Review of a helical minibinder against a Hyalangium ubiquinone biosynthesis protein

The surface that the binder covered on this ubiquinone biosynthesis protein from Hyalangium was largely hydrophobic, with a few polar side chains among the nonpolar ones. It ran from the N-terminal loop along the helix that followed, and took in a helical patch from much later in the chain. The binder was a 77-residue minibinder of two helices.

Target sequence: MFALPLIVRGGHAFLRLVQDLNRLDEVFRLIESLHDNPRISEQLVEGHRQTPHGARALQEKPRLGKIDLEALGRLPEGTFGHEYARFMRRHGLDPASLPVKPVEDDASFIEAHLRETHDLWHVVTGFEPDVAGELGLQAFYLAQFPNRVALAILSAGMMNTLIYGFEDSAARMTQIARGWTLGRRARPLFGTDWKQLWATPMTEVRAKLGLELKAVDVVTPEMIPQDVAREPVARA

Starting binder sequence: SEDDEEAEEIREYIEYLEDHVEEFLDDAGDVVDDIRNNDDLSEEEKLALILIVAQLVRIVLRAAQEAYEKLMEELAQ

The predicted pose of the binder on its target:
Amino acid sequence: MFALPLIVRGGHAFLRLVQDLNRLDEVFRLIESLHDNPRISEQLVEGHRQTPHGARALQEKPRLGKIDLEALGRLPEGTFGHEYARFMRRHGLDPASLPVKPVEDDASFIEAHLRETHDLWHVVTGFEPDVAGELGLQAFYLAQFPNRVALAILSAGMMNTLIYGFEDSAARMTQIARGWTLGRRARPLFGTDWKQLWATPMTEVRAKLGLELKAVDVVTPEMIPQDVAREPVARA
Amino acid sequence: SEDDEEAEEIREYIEYLEDHVEEFLDDAGDVVDDIRNNDDLSEEEKLALILIVAQLVRIVLRAAQEAYEKLMEELAQ
Repeated sequence: MFALPLIVRGGHAFLRLVQDLNRLDEVFRLIESLHDNPRISEQLVEGHRQTPHGARALQEKPRLGKIDLEALGRLPEGTFGHEYARFMRRHGLDPASLPVKPVEDDASFIEAHLRETHDLWHVVTGFEPDVAGELGLQAFYLAQFPNRVALAILSAGMMNTLIYGFEDSAARMTQIARGWTLGRRARPLFGTDWKQLWATPMTEVRAKLGLELKAVDVVTPEMIPQDVAREPVARA
Repeated sequence: SEDDEEAEEIREYIEYLEDHVEEFLDDAGDVVDDIRNNDDLSEEEKLALILIVAQLVRIVLRAAQEAYEKLMEELAQ
């Protein structure tokens, strides 16, 4: 009957994520605590509705349905579907293990569709599912649409880095910068009809989505040459 | 009666809230211990990070206290 207050649920989930960014159950709890706030949920829906692509996706509500990794793995090497199946196998991930979220309105559609497509976003953007890569993908999400969930996860990531992972700070910040830059340059990914792209070469999928991974790597290097000396300009 | 059933539901929710807060405080204590035991942090850095955790705890406890007070008002009626 009674639910815990949203701040109590969200604050606890946030603390657990500060402690361990790999806790998918706490990611889902944080998402729920934020999206159960109608103000935040309405802002998310409006952020997608403002674009013709997002409005069309909200109208049509495309879903992935059941994903057959064995069938995708039989597609030619280099196709999106083959690369997705390879990614899932390499990381021990199973799309069937994700709960199917019922869709009742625009807000629940957005959450269900982002949940079911999250690993596809990893594949097309090239962000690995480790801590640094996940933070990079969250920065990508935030660059693509107003996303309080992504910002909350990034915030937990910063605190985790301060307390537990400072030796990884440069790598994590590099992936965040890559994710933000790539997401600002790319076309909107939300609502892409991914099922129509399974047999498409990955290079063509990335070109269609404006995902120029190499160009972004050149402008966001892992090392900034800050130690190159420059002669001070002499003053009169 | 219906009033007794409502009161019992409120008491069950109070217990649920209290159990959740206890678990939250245990988890917060674990984070503080991790900070204290991190040999790569100076004592000043440890104190600063613990203060940040304490502010999160204060925010969560305030929300929990407000929920508790509302539930106690319901029981008093």

All structures and binding outcomes here were computed, and none was backed by experiment.

At the start, the binder's first helix ran from the target's Phe2 and Leu4, past His12, Leu15 and Arg16, to Ile163 and Tyr164. Its second helix returned from the target's Leu162 and Met159, over Leu15, Gly11, Val8 and Ile7, to Pro5. Each round made one replacement in the best design so far and was judged against that design.

Round 1. Val60→Ala, in the binder's second helix, was predicted to be destabilizing for binding. Valine had rested against the target's Val8 and Gly11, whereas alanine reached only Val8. The binder's Phe24 picked up Gly11, but its Ala63 lost Ile7. A glycine leaves a hollow on a helix surface, and alanine was probably too short to fill this one. Val60 was retained.

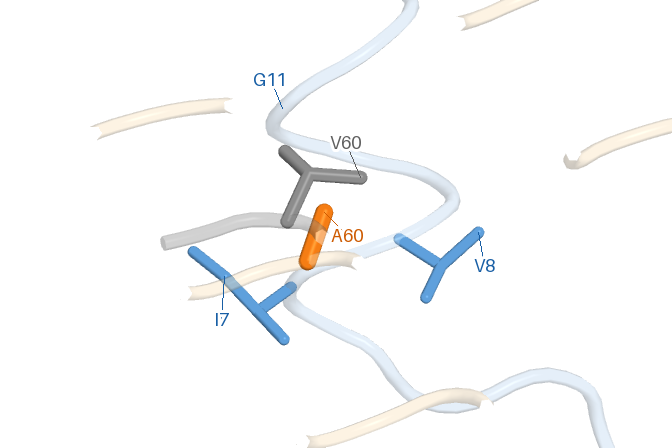
Val60→Ala beside the target's Ile7, Val8 and Gly11, with the old side chain in gray, the new one in orange and target residues in blue. In every panel, a dashed line is a polar contact in that particular model; the text goes by what most predictions agree on, which may be fewer bonds.

Round 2. The model suggested that Ala67→Glu, toward the end of the second helix, enhanced recognition of the target. Both side chains lay against the target's Pro5, and no new hydrogen bond or salt bridge appeared, so the contacts did not explain the gain. Glutamate may have suited this edge of the site because its methylene groups could cover the proline while its charge stayed in water. Glu67 was carried forward.

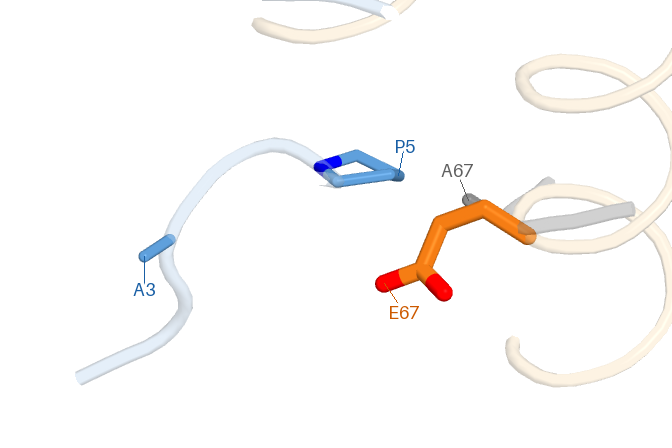
Ala67→Glu with the target's Ala3 and Pro5.

Round 3. Following Val53→Gln, in the second helix, predicted binding to the target was reduced. Valine had made no consistent contact with the target, and glutamine only grazed the target's Leu15 and Met159, while the binder's Leu56 gained a contact with Phe14. The likely cost was a polar amide brought into hydrophobic surroundings with no hydrogen-bond partner. Val53 stayed.

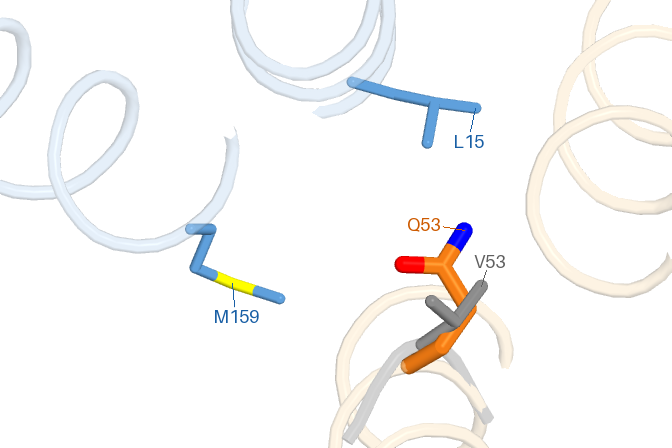
Val53→Gln near the target's Leu15 and Met159.

Round 4. When Tyr13→Val was applied in the first helix, contact with the target was expected to weaken. In the best design so far, tyrosine lay across the target's Phe2, Ala3 and Leu4 and formed a hydrogen bond to the backbone of Ala3. Valine kept only Phe2. Loops often expose backbone groups, and tyrosine seemed well suited to this one because it offered both a broad ring and a hydroxyl. The replacement removed both at once, so their shares could not be separated. Tyr13 was kept.

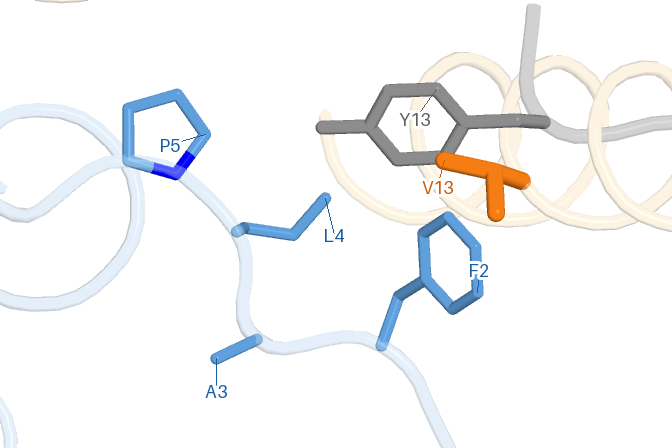
Tyr13→Val against the target's Phe2, Ala3, Leu4 and Pro5.

Round 5. Taken alone, His20→Gln in the first helix gave a variant that, by prediction, might well bind more tightly than the best design so far. Histidine had touched the target's Leu4, Val8 and His12 and had hydrogen-bonded to His12. Glutamine touched only Leu4, so the design improved while giving up contacts. One reading was that a rigid ring fitted this spot awkwardly, and that a slimmer, flexible side chain let the neighboring residues settle. Gln20 joined Glu67 in the design.

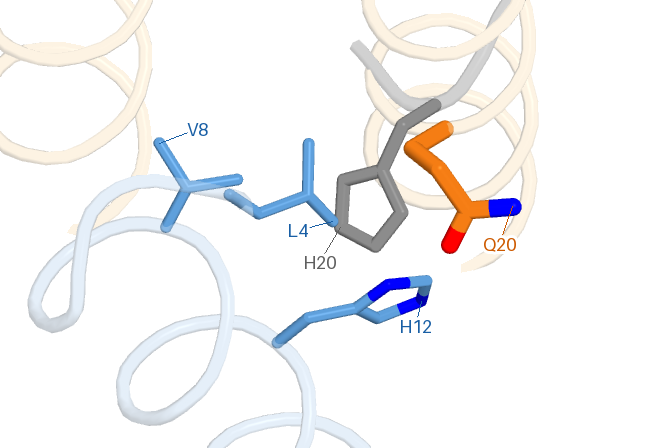
His20→Gln with the target's Leu4, Val8 and His12.

Round 6. For Ile52→Trp, in the second helix, the computed call was better. Isoleucine had reached only the target's Met159, while tryptophan kept that contact and added Phe14 and Val18. The large indole thus bridged two target helices, and the gain plausibly came from burying hydrophobic surface that the smaller side chain had left uncovered. Trp52 was carried forward with Gln20 and Glu67.

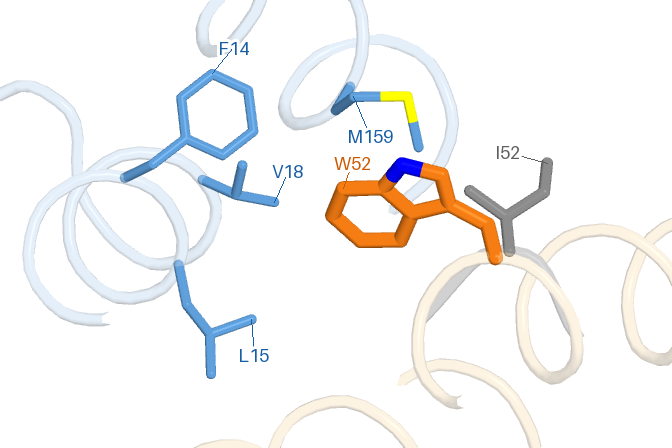
Ile52→Trp among the target's Phe14, Leu15, Val18 and Met159.

Round 7. Leu71→Phe, near the binder's C-terminus, was predicted to be neutral for binding. Leucine lay against the target's Phe2 in the best design so far, and phenylalanine did the same. Elsewhere the binder's Glu9 gained a contact with Phe2, and its Tyr13 lost one with Leu4. Pairing two aromatic rings brought no evident advantage, perhaps because a residue so near the target's chain end offered no defined pocket. Leu71 remained.

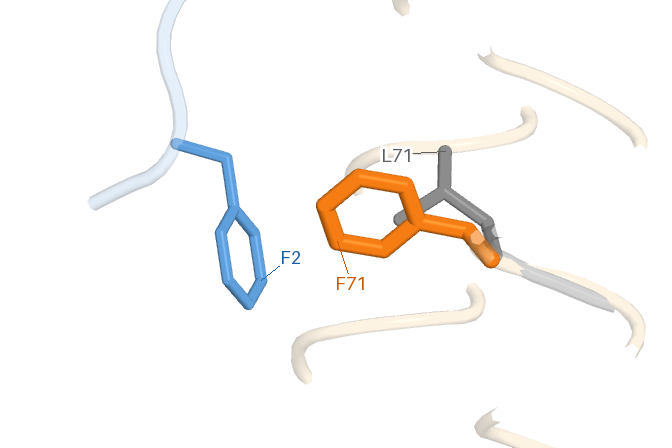
Leu71→Phe next to the target's Phe2.

Round 8. The model suggested that Ile10→Val, early in the first helix, made little difference to recognition of the target. Both residues touched the target's Phe2 and nothing else on the target. Valine is one carbon smaller but still branched and hydrophobic, which was apparently enough for this peripheral contact. With no gain to keep, the design retained Ile10.

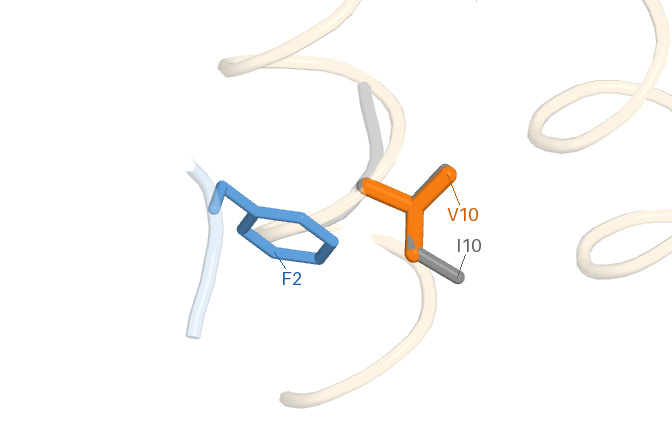
Ile10→Val next to the target's Phe2.

Round 9. After Ala63→Val, in the second helix, modelled binding was reduced. Alanine had touched only the target's Ile7. Valine added Pro5 and Val8, but one turn away the binder's Val60 lost its contact with Gly11. The helix probably sat close to the target here, so that two extra methyl groups acted as a wedge. Valine's lower preference for helices may also have contributed. Ala63 was kept.

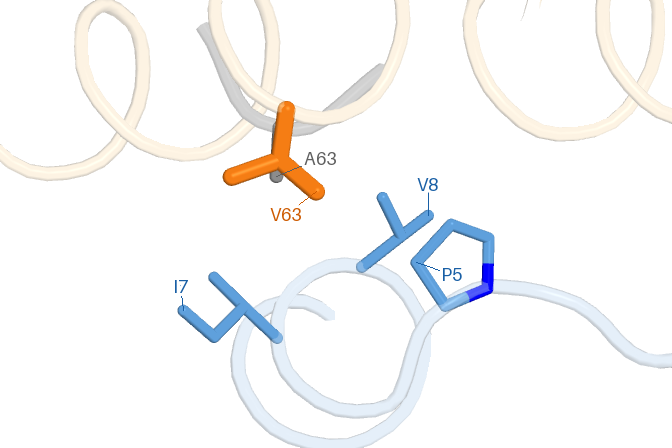
Ala63→Val with the target's Pro5, Ile7 and Val8.

Round 10. With Glu67→Ile applied in the second helix, contact with the target was expected to weaken sharply. Isoleucine still met the target's Pro5, as glutamate had, but the binder's Leu17 lost Leu4 and its Val60 lost Gly11. Since alanine and glutamate were both accommodated here, the trouble may have been branching close to the backbone, which could have shifted both helices on the target. Loss of the charge was another possible factor. Glu67 stayed.

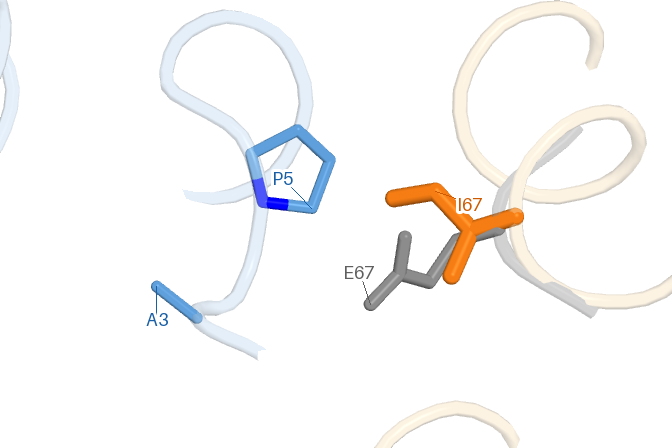
Glu67→Ile with the target's Ala3 and Pro5.

Round 11. On its own, Leu17→Arg in the first helix gave a variant that might well bind less tightly, according to the prediction. Leucine had sat firmly against the target's Leu4, and arginine only brushed it. A snug contact between two hydrophobic side chains was probably exchanged for a charged group that gained no partner on the target and favored water. Leu17 was retained.

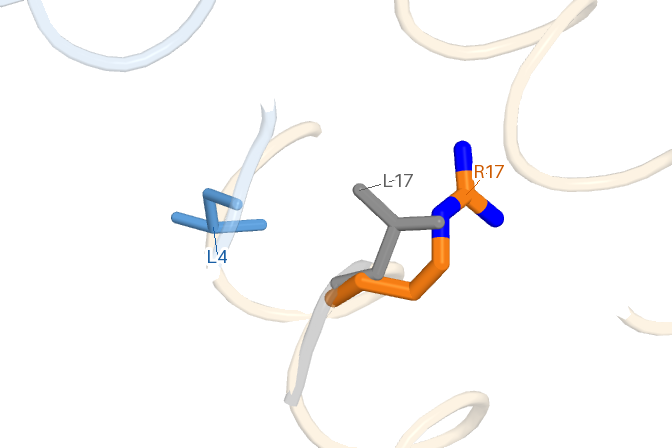
Leu17→Arg beside the target's Leu4.

Round 12. For Glu23→Ala, in the first helix, the computed call was no appreciable difference. Glutamate had formed a salt bridge with the target's Arg16, whereas alanine made only glancing contact with His12 and Arg16. Exposed salt bridges often contribute little because water competes for both charges. The binder's Asp27 also paired with Arg16, which may have made this one redundant. Glu23 was left in place.

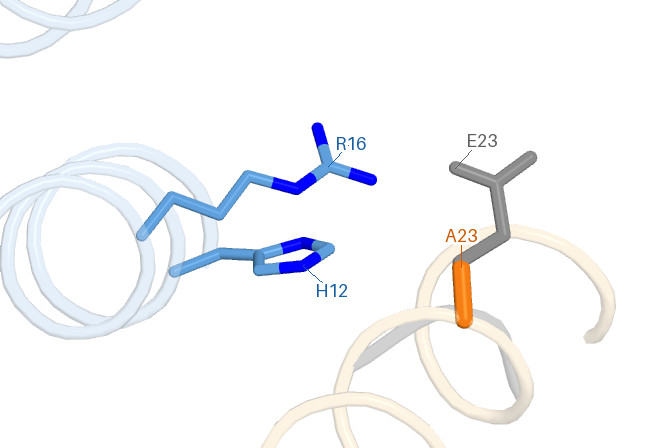
Glu23→Ala near the target's His12 and Arg16.

Round 13. Gln20→Phe, in the first helix, was predicted to be strongly destabilizing for binding. Glutamine had touched only the target's Leu4, while phenylalanine reached Leu4, Val8 and His12, the same residues that histidine had met. Both rings therefore made more contacts than glutamine and fared worse. This supported the inference that the site suited a flexible polar side chain, with phenylalanine adding bulk and lacking even histidine's hydrogen bond. Gln20 was kept.

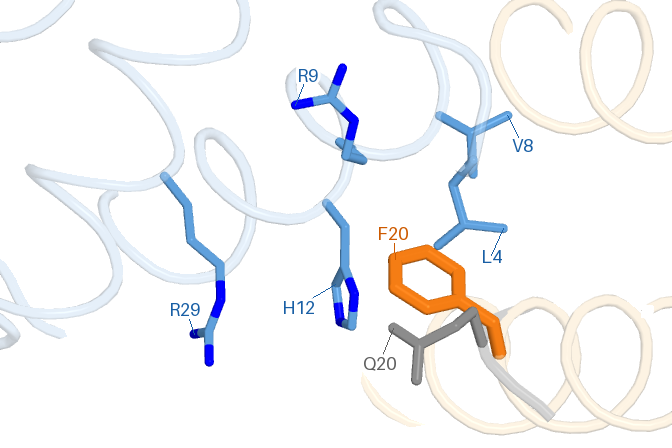
Gln20→Phe with the target's Leu4, Val8, Arg9, His12 and Arg29.

Round 14. The model suggested that Asp27→Trp, in the first helix, greatly hindered recognition of the target. Aspartate had made a hydrogen bond to the target's His12 and a salt bridge with Arg16. Tryptophan lost both and leaned on Arg16 and Gln19 instead. The binder's Val31 also lost Gln19, although its Phe24 gained Gly11. This polar patch seemed to need a compact acidic partner, though the effect of the lost bonds could not be separated from that of the added bulk. Asp27 remained.

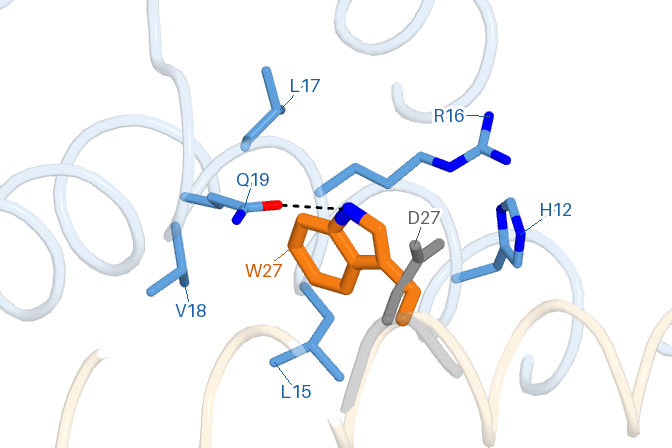
Asp27→Trp along the target helix bearing His12, Leu15, Arg16 and Gln19.

Round 15. Following Phe24→Gln, in the first helix, predicted binding was much reduced. Phenylalanine had covered the target's His12 and Leu15, and glutamine kept only His12. Leu15 lay in the middle of the site, where the binder's Val31 and Leu56 also met it. Exchanging the ring for an amide probably opened a gap in this hydrophobic cluster. Phe24 was retained.

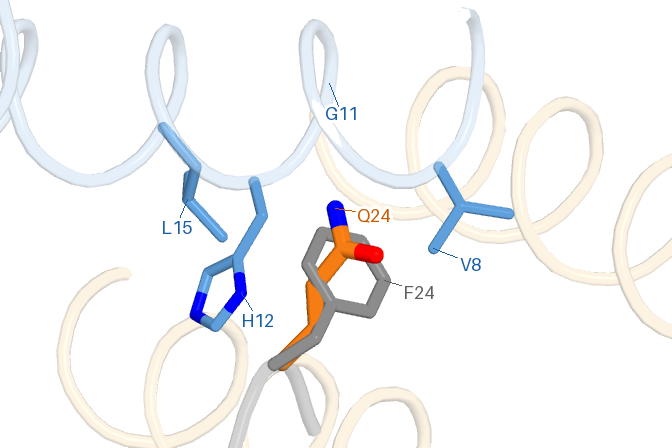
Phe24→Gln with the target's Val8, Gly11, His12 and Leu15.

The best design overall was the one reached in round 6, carrying His20→Gln, Ile52→Trp and Ala67→Glu. It was predicted to bind far better than the starting design, and its interface was modelled with confidence.

Final binder sequence: SEDDEEAEEIREYIEYLEDQVEEFLDDAGDVVDDIRNNDDLSEEEKLALILWVAQLVRIVLRAAQEEYEKLMEELAQ

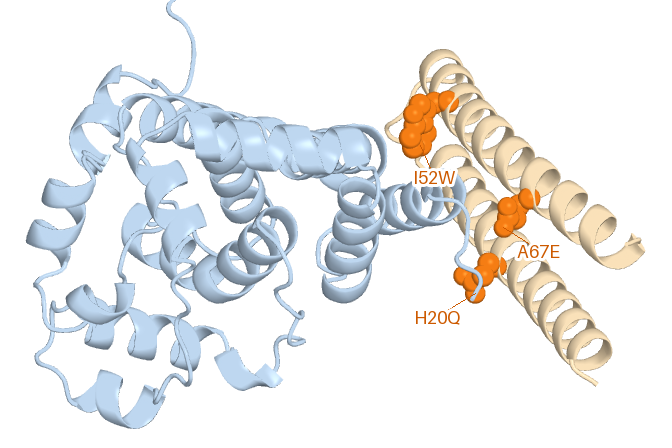
The final complex, with the target in pale blue, the binder in pale orange and the side chains that differ from the start as orange spheres.

The predictions favored a binder that covered the target's hydrophobic center with well-fitted nonpolar side chains: Phe24 over Leu15, Trp52 across Phe14, Val18 and Met159, and Val60 against Val8 and Gly11. At the target's N-terminal loop they favored the binder's Tyr13, with its backbone hydrogen bond, and Leu17 against Leu4. Polar residues were preferred at three binder positions: Asp27 facing His12 and Arg16, a flexible Gln20 beside Leu4, and Glu67 over Pro5. Binder positions 10, 23 and 71 each tolerated the one replacement tried, and the contacts with the target's Leu162, Ile163 and Tyr164 went untested.

The changes to avoid, by the same predictions, were polar or charged side chains at binder positions 17, 24 and 53, smaller ones at 13 and 60, aromatic rings at 20 and 27, and β-branched residues at 63 and 67. Added bulk was favored at position 52, where hydrophobic surface lay within reach, while extra contacts at 20 and 63 came with weaker predicted binding.